# Shaping a minibinder against a bacterial tetratricopeptide repeat protein

The binder covers a stretch of helices and adjoining loops on a bacterial tetratricopeptide repeat protein. This surface mixes charged side chains with nonpolar ones, and the 63-residue minibinder meets it mainly with its strands.

Target sequence: MAQLSDEAHNRIQILCKMGDSLAKQGQYPAALQQYWAAWDLLPEPQTDWEAATWVLAAIGDANFLGGDYVAGRDNLSMAMHCPNAIGNPFLHLRLGQCQFELGNLERAADELARAYMGGRSDIFEGADKYFAFLKTRLQPPPGGW

Starting binder: MISYKDLLKLIDSDDYELIDVSKEVLSNIDSEPEAYKEDDNYVYYLGRTKDGKIVPFSLKKKQ

Here is the predicted structure of the unmutated complex.
Amino acid sequence: MAQLSDEAHNRIQILCKMGDSLAKQGQYPAALQQYWAAWDLLPEPQTDWEAATWVLAAIGDANFLGGDYVAGRDNLSMAMHCPNAIGNPFLHLRLGQCQFELGNLERAADELARAYMGGRSDIFEGADKYFAFLKTRLQPPPGGW
Amino acid sequence: MISYKDLLKLIDSDDYELIDVSKEVLSNIDSEPEAYKEDDNYVYYLGRTKDGKIVPFSLKKKQ
């Protein structure tokens, strides 16, 4: 896996921190503007970089929180082709949430189950609706919930 | 994808340990659970029962 220059890495981090600050204020379109600027700094093919995973995670998070579930589904699906993404419980949680809101309940259940495997019940803190849904589709673990 | 029969062979070998699911539940899954991730220590699967419940489980590599 090729390494980013320190300069590119630092610029990406600055843009993502600006995006994070805007997202914290609920300004999701402005946050996304910063995150996409960070994405544009990645050399092609952009999906090969470890930074691609966490930039797309931030984008998908802002898409979900801003109610753009189509964009969230698409960007988090792209993230799954980036390094260390598959099995990351946060990525699976957000993708599952987007799929749920889009009415894709079978895909939602699969992604939420993958999130549960990596983060158990703790990752669903603040996401009670999605965990309740998962429990209707998931074989209970040994010993119960 | 792995067949239920081949999965049983892996479980019965000295090389793997079944994690997060009982053998009884596993015997009721669909015949081809799909591995979605493998790391140095585990292979991770989602299976499904005949009534449609998702059965997440893993095989721990003993060596």

All structures and binding effects described here are computed, not measured in a laboratory. Each variant is compared with the baseline, the best design so far. Target residues are labeled as such; all others belong to the binder.

## 1. V25I, Y36D and F57L

Helical Val25 rests against target Gln139, while in the strands Tyr36 lies against target Arg114 and Phe57 grazes target Met117. Together, the replacements appear highly detrimental to predicted binding.

The complex cannot be modeled reliably. Aspartate might complement arginine's charge, but it lacks the broad ring that covered that side chain.

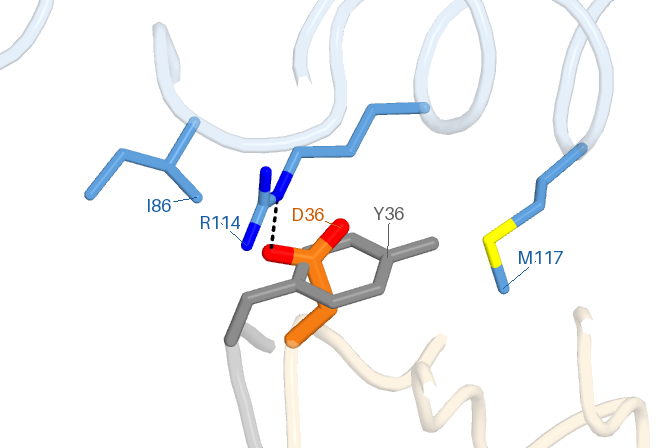
Y36D near target Ile86, Arg114 and Met117, with the old side chain gray, the new one orange and target residues blue. The close-ups each come from a single predicted structure, whose polar contacts are dashed; the text follows the consensus of the predictions, so the two can differ.

## 2. Y36D, T49N and K53E

Besides Tyr36, this variant changes strand residues Thr49, which brushes target Gln139, and Lys53, which hydrogen-bonds to the backbone of target Thr136 and touches target Leu138 and Gln139. Its predicted affinity is far lower than the baseline's.

No dependable arrangement emerges. A glutamate side chain cannot donate a hydrogen bond as lysine can, which may compound the loss of the tyrosine ring.

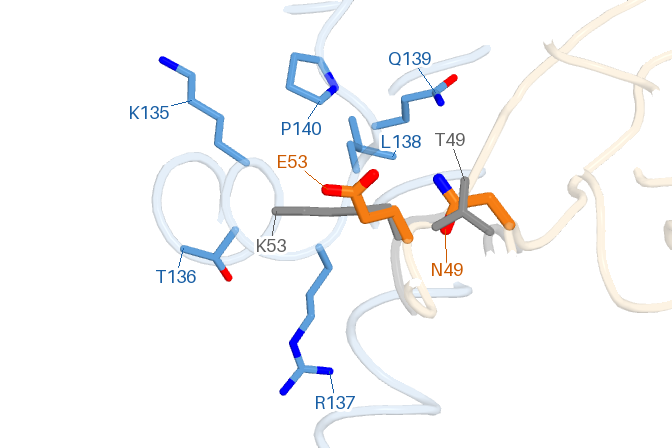
K53E and T49N beside target residues Lys135 to Pro140.

## 3. Y36F, K37H and L46V

Tyr36 meets target Arg114, neighboring Lys37 touches target loop residues Ile86 and Gly87, and strand residue Leu46 contacts target Asp110 and Arg114. In the prediction, the replacements leave complex formation essentially unaffected, and the baseline stays.

Phe36 reaches target Arg114 and Met117, His37 hydrogen-bonds to the backbone of target Ile86, and Val46 retains only target Arg114. Glu34 gains a salt bridge to target Arg114 as Arg48 loses one to target Asp110. Gains and losses plausibly cancel.

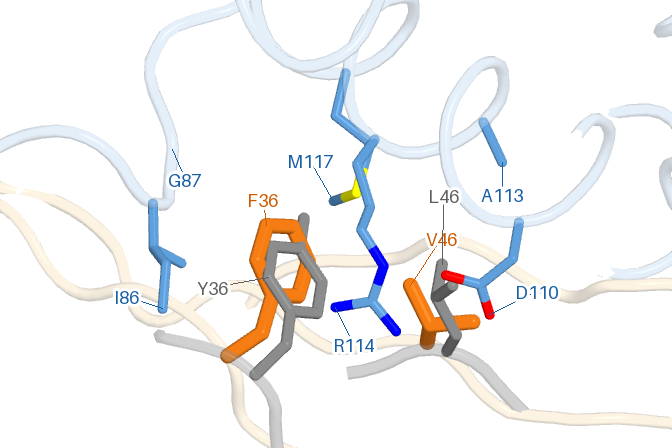
Y36F and L46V with target Ile86, Asp110, Arg114 and Met117.

## 4. D20E, L46V and I54L

Loop residue Asp20 forms a salt bridge with target Arg120, and Leu46 touches target Asp110 and Arg114. Strand residue Ile54 nestles against target Ala109 and Leu138, its backbone hydrogen-bonding to those of target Arg137 and Gln139. Predicted binding is diminished.

The binder's placement becomes uncertain. Glutamate's extra length might misalign the salt bridge, but no single replacement can be blamed.

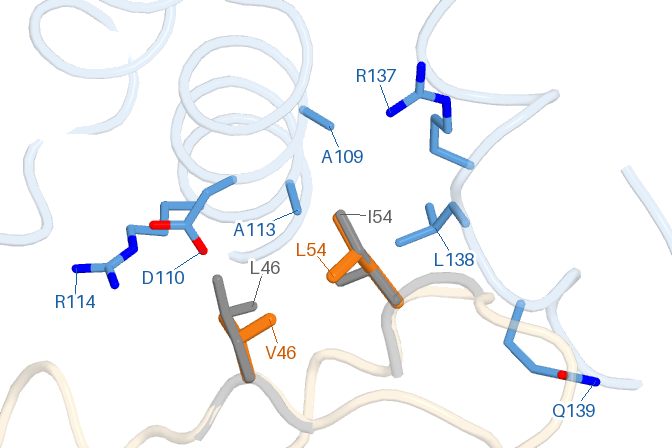
I54L and L46V near target Ala109, Asp110, Arg114 and Leu138.

## 5. D20P, R48V and I54K

Asp20 pairs with target Arg120, strand residue Arg48 pairs with target Glu106 and Asp110, and Ile54 contacts target Ala109 and Leu138. The combination appears severely detrimental to modeled binding.

No trustworthy complex results. Proline and valine cannot form salt bridges, and lysine brings a charge to a nonpolar patch; any of these could contribute.

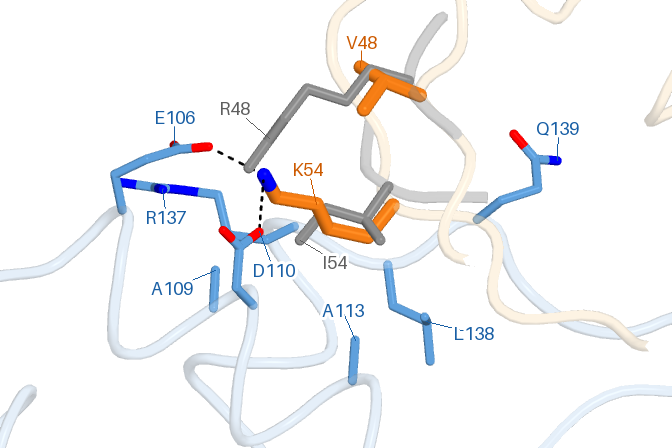
I54K and R48V near target Glu106, Ala109, Asp110 and Leu138.

## 6. D20P, V25I and L59R

Asp20 and Val25 meet target Arg120 and Gln139, respectively, while strand residue Leu59 has no lasting target contact. Computed affinity falls well below the baseline's.

The model cannot settle on a binding position. Proline removes the acidic partner of target Arg120 and restricts the binder's loop, a possible liability shared with variant 5.

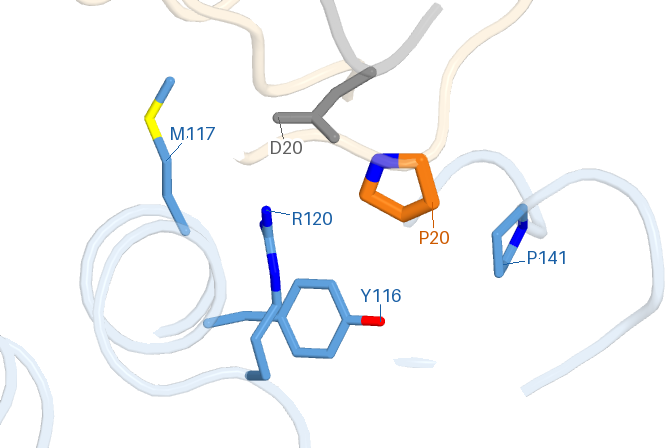
D20P near target Tyr116, Met117, Arg120 and Pro141.

## 7. V21I, Y44I and P56Q

Loop residue Val21 skims target Pro142. In the strands, Tyr44 skims target Met117 and Pro56 sits against target Met117 and Leu138. The replacements are predicted to strongly disfavor complex formation.

The new contacts cannot be established. Glutamine may be too long and polar for the nonpolar space that proline occupied.

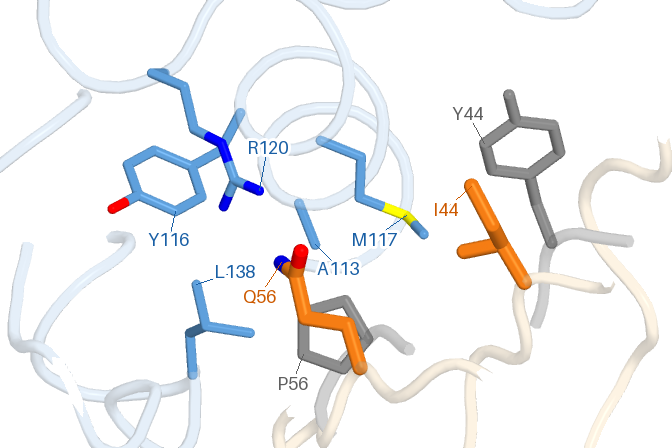
P56Q and Y44I near target Ala113, Met117 and Leu138.

## 8. Y36F, Y44W and K53G

Tyr36 covers target Arg114, Tyr44 lightly touches target Met117, and Lys53 bonds to the backbone of target Thr136. Modeled binding is diminished.

Phe36 and Trp44 both engage target Met117, and Glu34 again pairs with target Arg114. However, Gly53 only grazes target Arg137, and contacts from Lys37 to target Ile86 and Leu46 to target Asp110 disappear. Losing lysine's hydrogen bond and packing may outweigh the added aromatic contact.

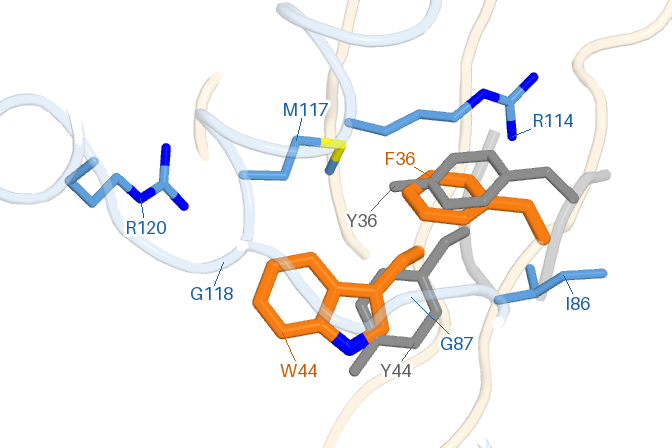
Y36F and Y44W with target Gly87, Arg114 and Met117.

## 9. R48L, K53P and V55A

Arg48 bridges to target Glu106 and Asp110, Lys53 bonds to target Thr136, and Val55 leans on target Gln139. The set appears very detrimental to predicted binding.

The resulting complex is poorly defined. Beyond the lost charges, proline may distort the strand just where it begins pairing with the target's backbone.

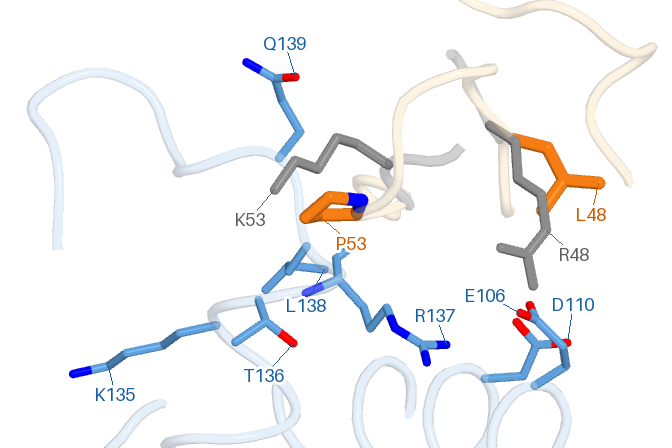
K53P and R48L near target Glu106, Asp110 and Thr136, with the variant laid onto the earlier design's pose.

## 10. I11H, L46V and P56A

Helical Ile11 has no steady target contact, Leu46 touches target Asp110 and Arg114, and Pro56 touches target Met117 and Leu138. Predicted affinity is higher, and this variant becomes the baseline.

His11 stays off the interface, Val46 keeps target Arg114, and Ala56 keeps target Met117. Glu34 pairs with target Arg114 and Asp20 gains target Pro141, although several contacts lapse, including Arg48's bridge to target Asp110. Alanine is compact and suits a strand's backbone better than proline, which may help, but its effect is not isolated.

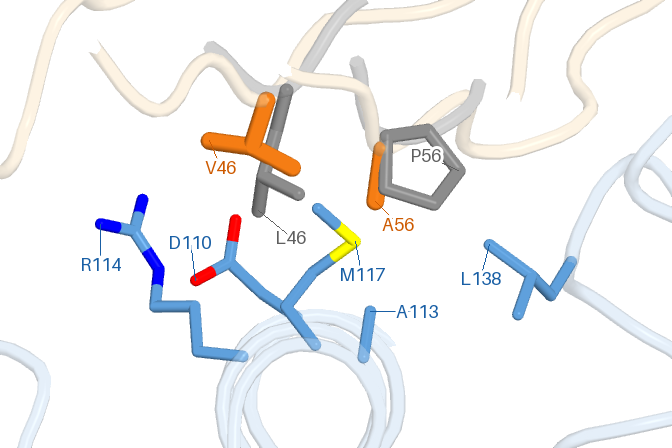
L46V and P56A with target Asp110, Arg114, Met117 and Leu138.

## 11. V25Y, E34R and S58A

Val25 contacts target Gln139, while in the strands Glu34 pairs with target Arg114 and Ser58 brushes target Met117. The replacements are expected to disfavor complex formation sharply.

No reliable structure is obtained. Arg34 would face a like charge, and tyrosine may crowd the space that valine filled.

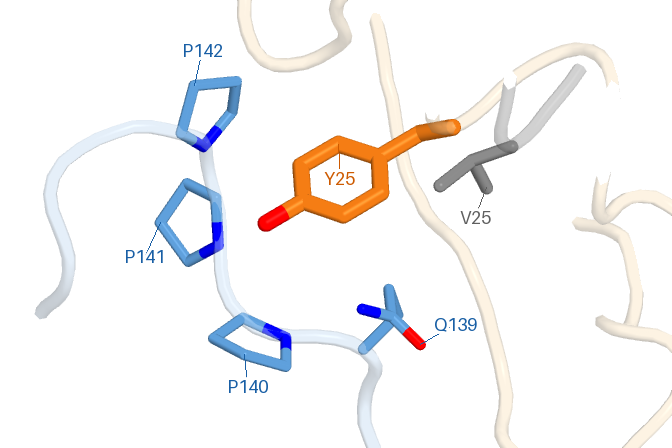
V25Y beside target residues Gln139 to Pro142.

## 12. K37H, I54D and A56F

Lys37 now only skims target Ile86 and Gly87, Ile54 lies against target Ala109 and Leu138, and Ala56 meets target Met117. Computed binding is greatly diminished.

The partners adopt no clear arrangement. Since K37H was tolerated in variant 3, a charge at position 54 or bulk at 56 is the likelier cause.

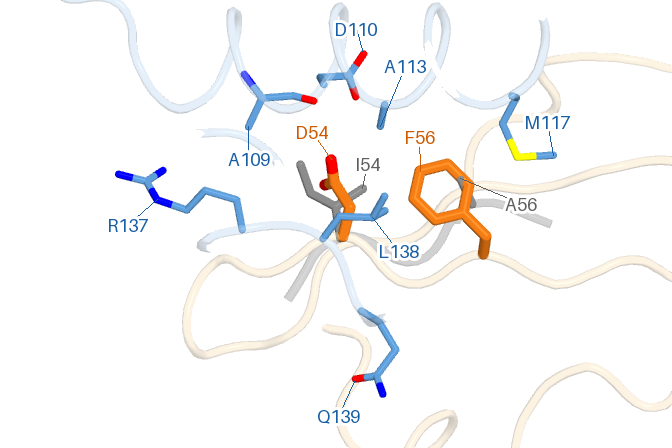
I54D and A56F near target Ala109, Met117 and Leu138, with the variant laid onto the earlier design's pose.

## 13. D6E, T49L and I54L

Helical Asp6 makes no persistent target contact, Thr49 grazes target Gln139, and Ile54 contacts target Ala109 and Leu138. The combination appears beneficial to predicted binding, and all three replacements enter the baseline.

Glu6 remains uninvolved, Leu49 settles against target Gln139, and Leu54 preserves isoleucine's packing and backbone bonds. Lys53 shifts from target Gln139 to target Arg137. Leu49's added nonpolar contact is a plausible contributor. I54L also occurred in variant 4, so its value cannot be separated from that of its companions.

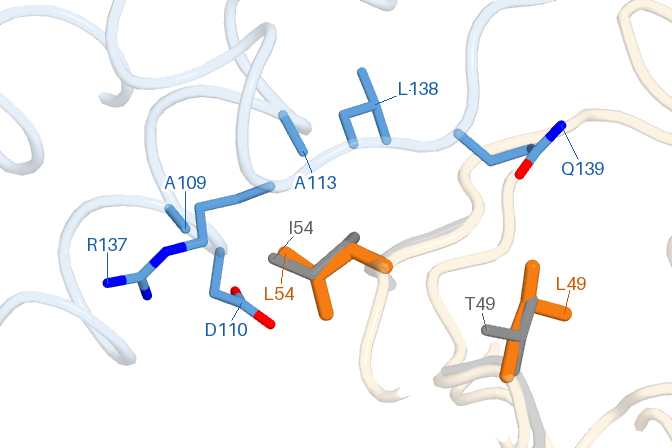
I54L and T49L with target Ala109, Leu138 and Gln139.

## 14. E34Q, Y36L and L54N

Glu34 pairs with target Arg114, Tyr36 touches target Ile86 and Arg114, and Leu54 meets target Ala109 and Leu138. Modeled affinity is much lower than the baseline's.

Gln34 substitutes a hydrogen bond for the salt bridge, and Leu36 contacts target Gly87, Arg114 and Met117. Asn54 keeps the backbone bonds but loses target Ala109, while Lys53 releases target Thr136. Backbone pairing seems insufficient without the surrounding charge and nonpolar fit.

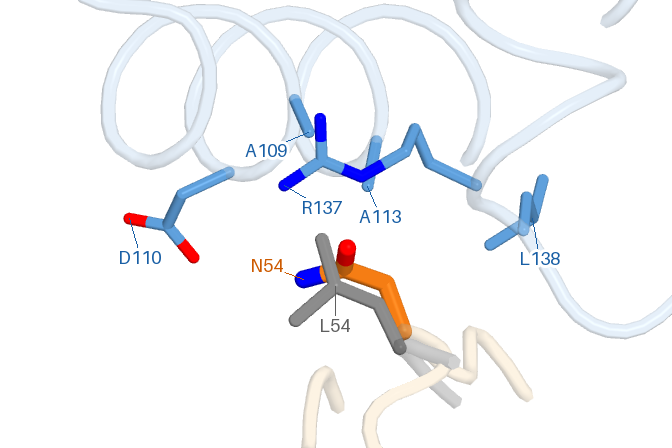
L54N near target Ala109, Arg137 and Leu138.

## 15. K37E, K53Y and F57H

Lys37 rests on target Gly87, Lys53 engages target Thr136 and Arg137, and Phe57 brushes target Met117. The prediction is that these replacements heavily disfavor complex formation.

The binding geometry is unresolved. Tyrosine may be unable to reproduce lysine's flexible reach to the target backbone, though the other replacements could also matter.

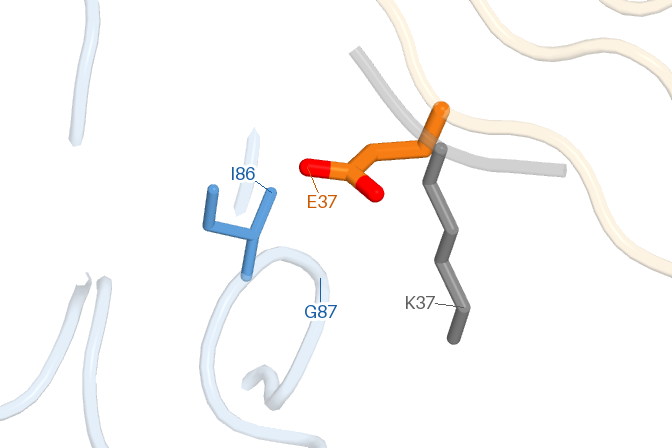
K37E near target Ile86 and Gly87, with the variant laid onto the earlier design's pose.

## 16. D14E, S22I and K37Y

In the binder's loops, Asp14 has no stable target contact and Ser22 skims target Pro142. Lys37 touches target Gly87. Predicted binding is enhanced, making this variant the baseline.

Glu14 stays clear of the target, Ile22 presses against target Pro142, and Tyr37 covers target Ile86 and Gly87. Tyr44 gains target Met117 as Val46 releases target Arg114. Isoleucine and tyrosine probably offer these nonpolar loop residues a better matching surface.

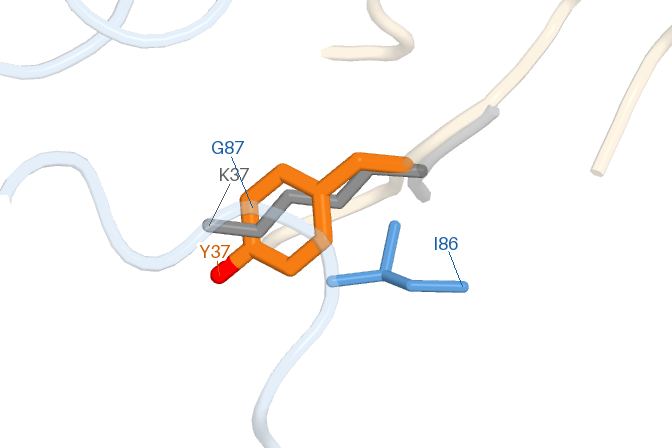
K37Y with target Ile86 and Gly87.

## 17. D20K, E34F and Y36A

Asp20 pairs with target Arg120 and touches target Pro141, while Glu34 and Tyr36 both engage target Arg114. The replacements appear strongly detrimental to computed binding.

Lys20 finds no steady partner. Phe34 and Ala36 still touch target Arg114, but both salt bridges are gone, and Val25 and Leu49 leave target Gln139. New contacts at positions 35 and 37 apparently cannot compensate for the lost charge pairing and packing.

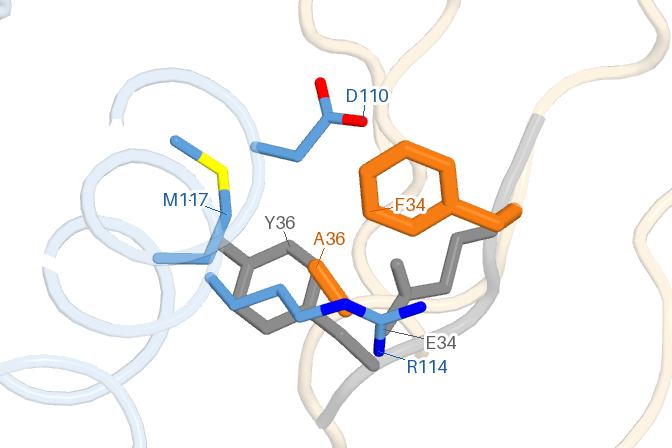
Y36A and E34F near target Asp110, Arg114 and Met117, with the old binder laid onto the new pose.

## What the target favors

The best design is variant 16, carrying D6E, I11H, D14E, S22I, K37Y, L46V, T49L, I54L and P56A. It is predicted to bind far better than the starting design, with a confidently modeled interface.

Final binder: MISYKELLKLHDSEDYELIDVIKEVLSNIDSEPEAYYEDDNYVYYVGRLKDGKLVAFSLKKKQ

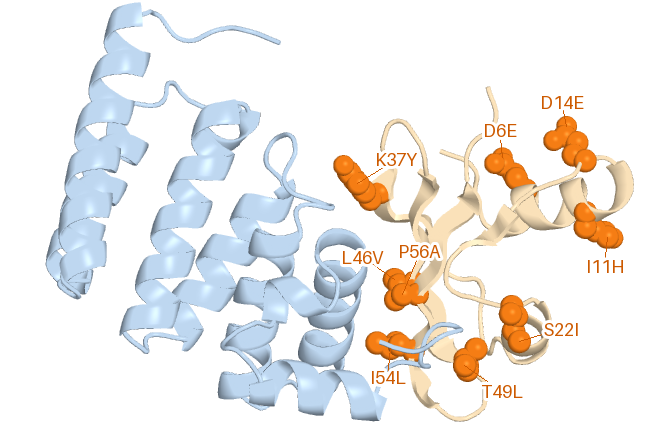
The final complex, with the target pale blue, the binder pale orange and side chains that differ from the start as orange spheres.

Because replacements came in groups, individual preferences remain inferences. The predictions favor a binder strand that pairs with the backbone of target Arg137 and Gln139. That strand carries lysine at position 53 for target Thr136, leucine or isoleucine at 54 for target Ala109 and Leu138, and a small residue at 56 for target Met117.

Around it, they favor Asp20 and Glu34 opposite target Arg120 and Arg114, with an aromatic ring at 36 against the latter. Val25, Leu49 and Val55 surround target Gln139, Ile22 covers target Pro142, Tyr44 meets target Met117, and Tyr37 covers target Ile86 and Gly87.

The predictions argue against removing or reversing the charges at binder positions 20, 34 and 53, losing the ring at 36, placing polar or charged residues at 54, and enlarging positions 25 or 56.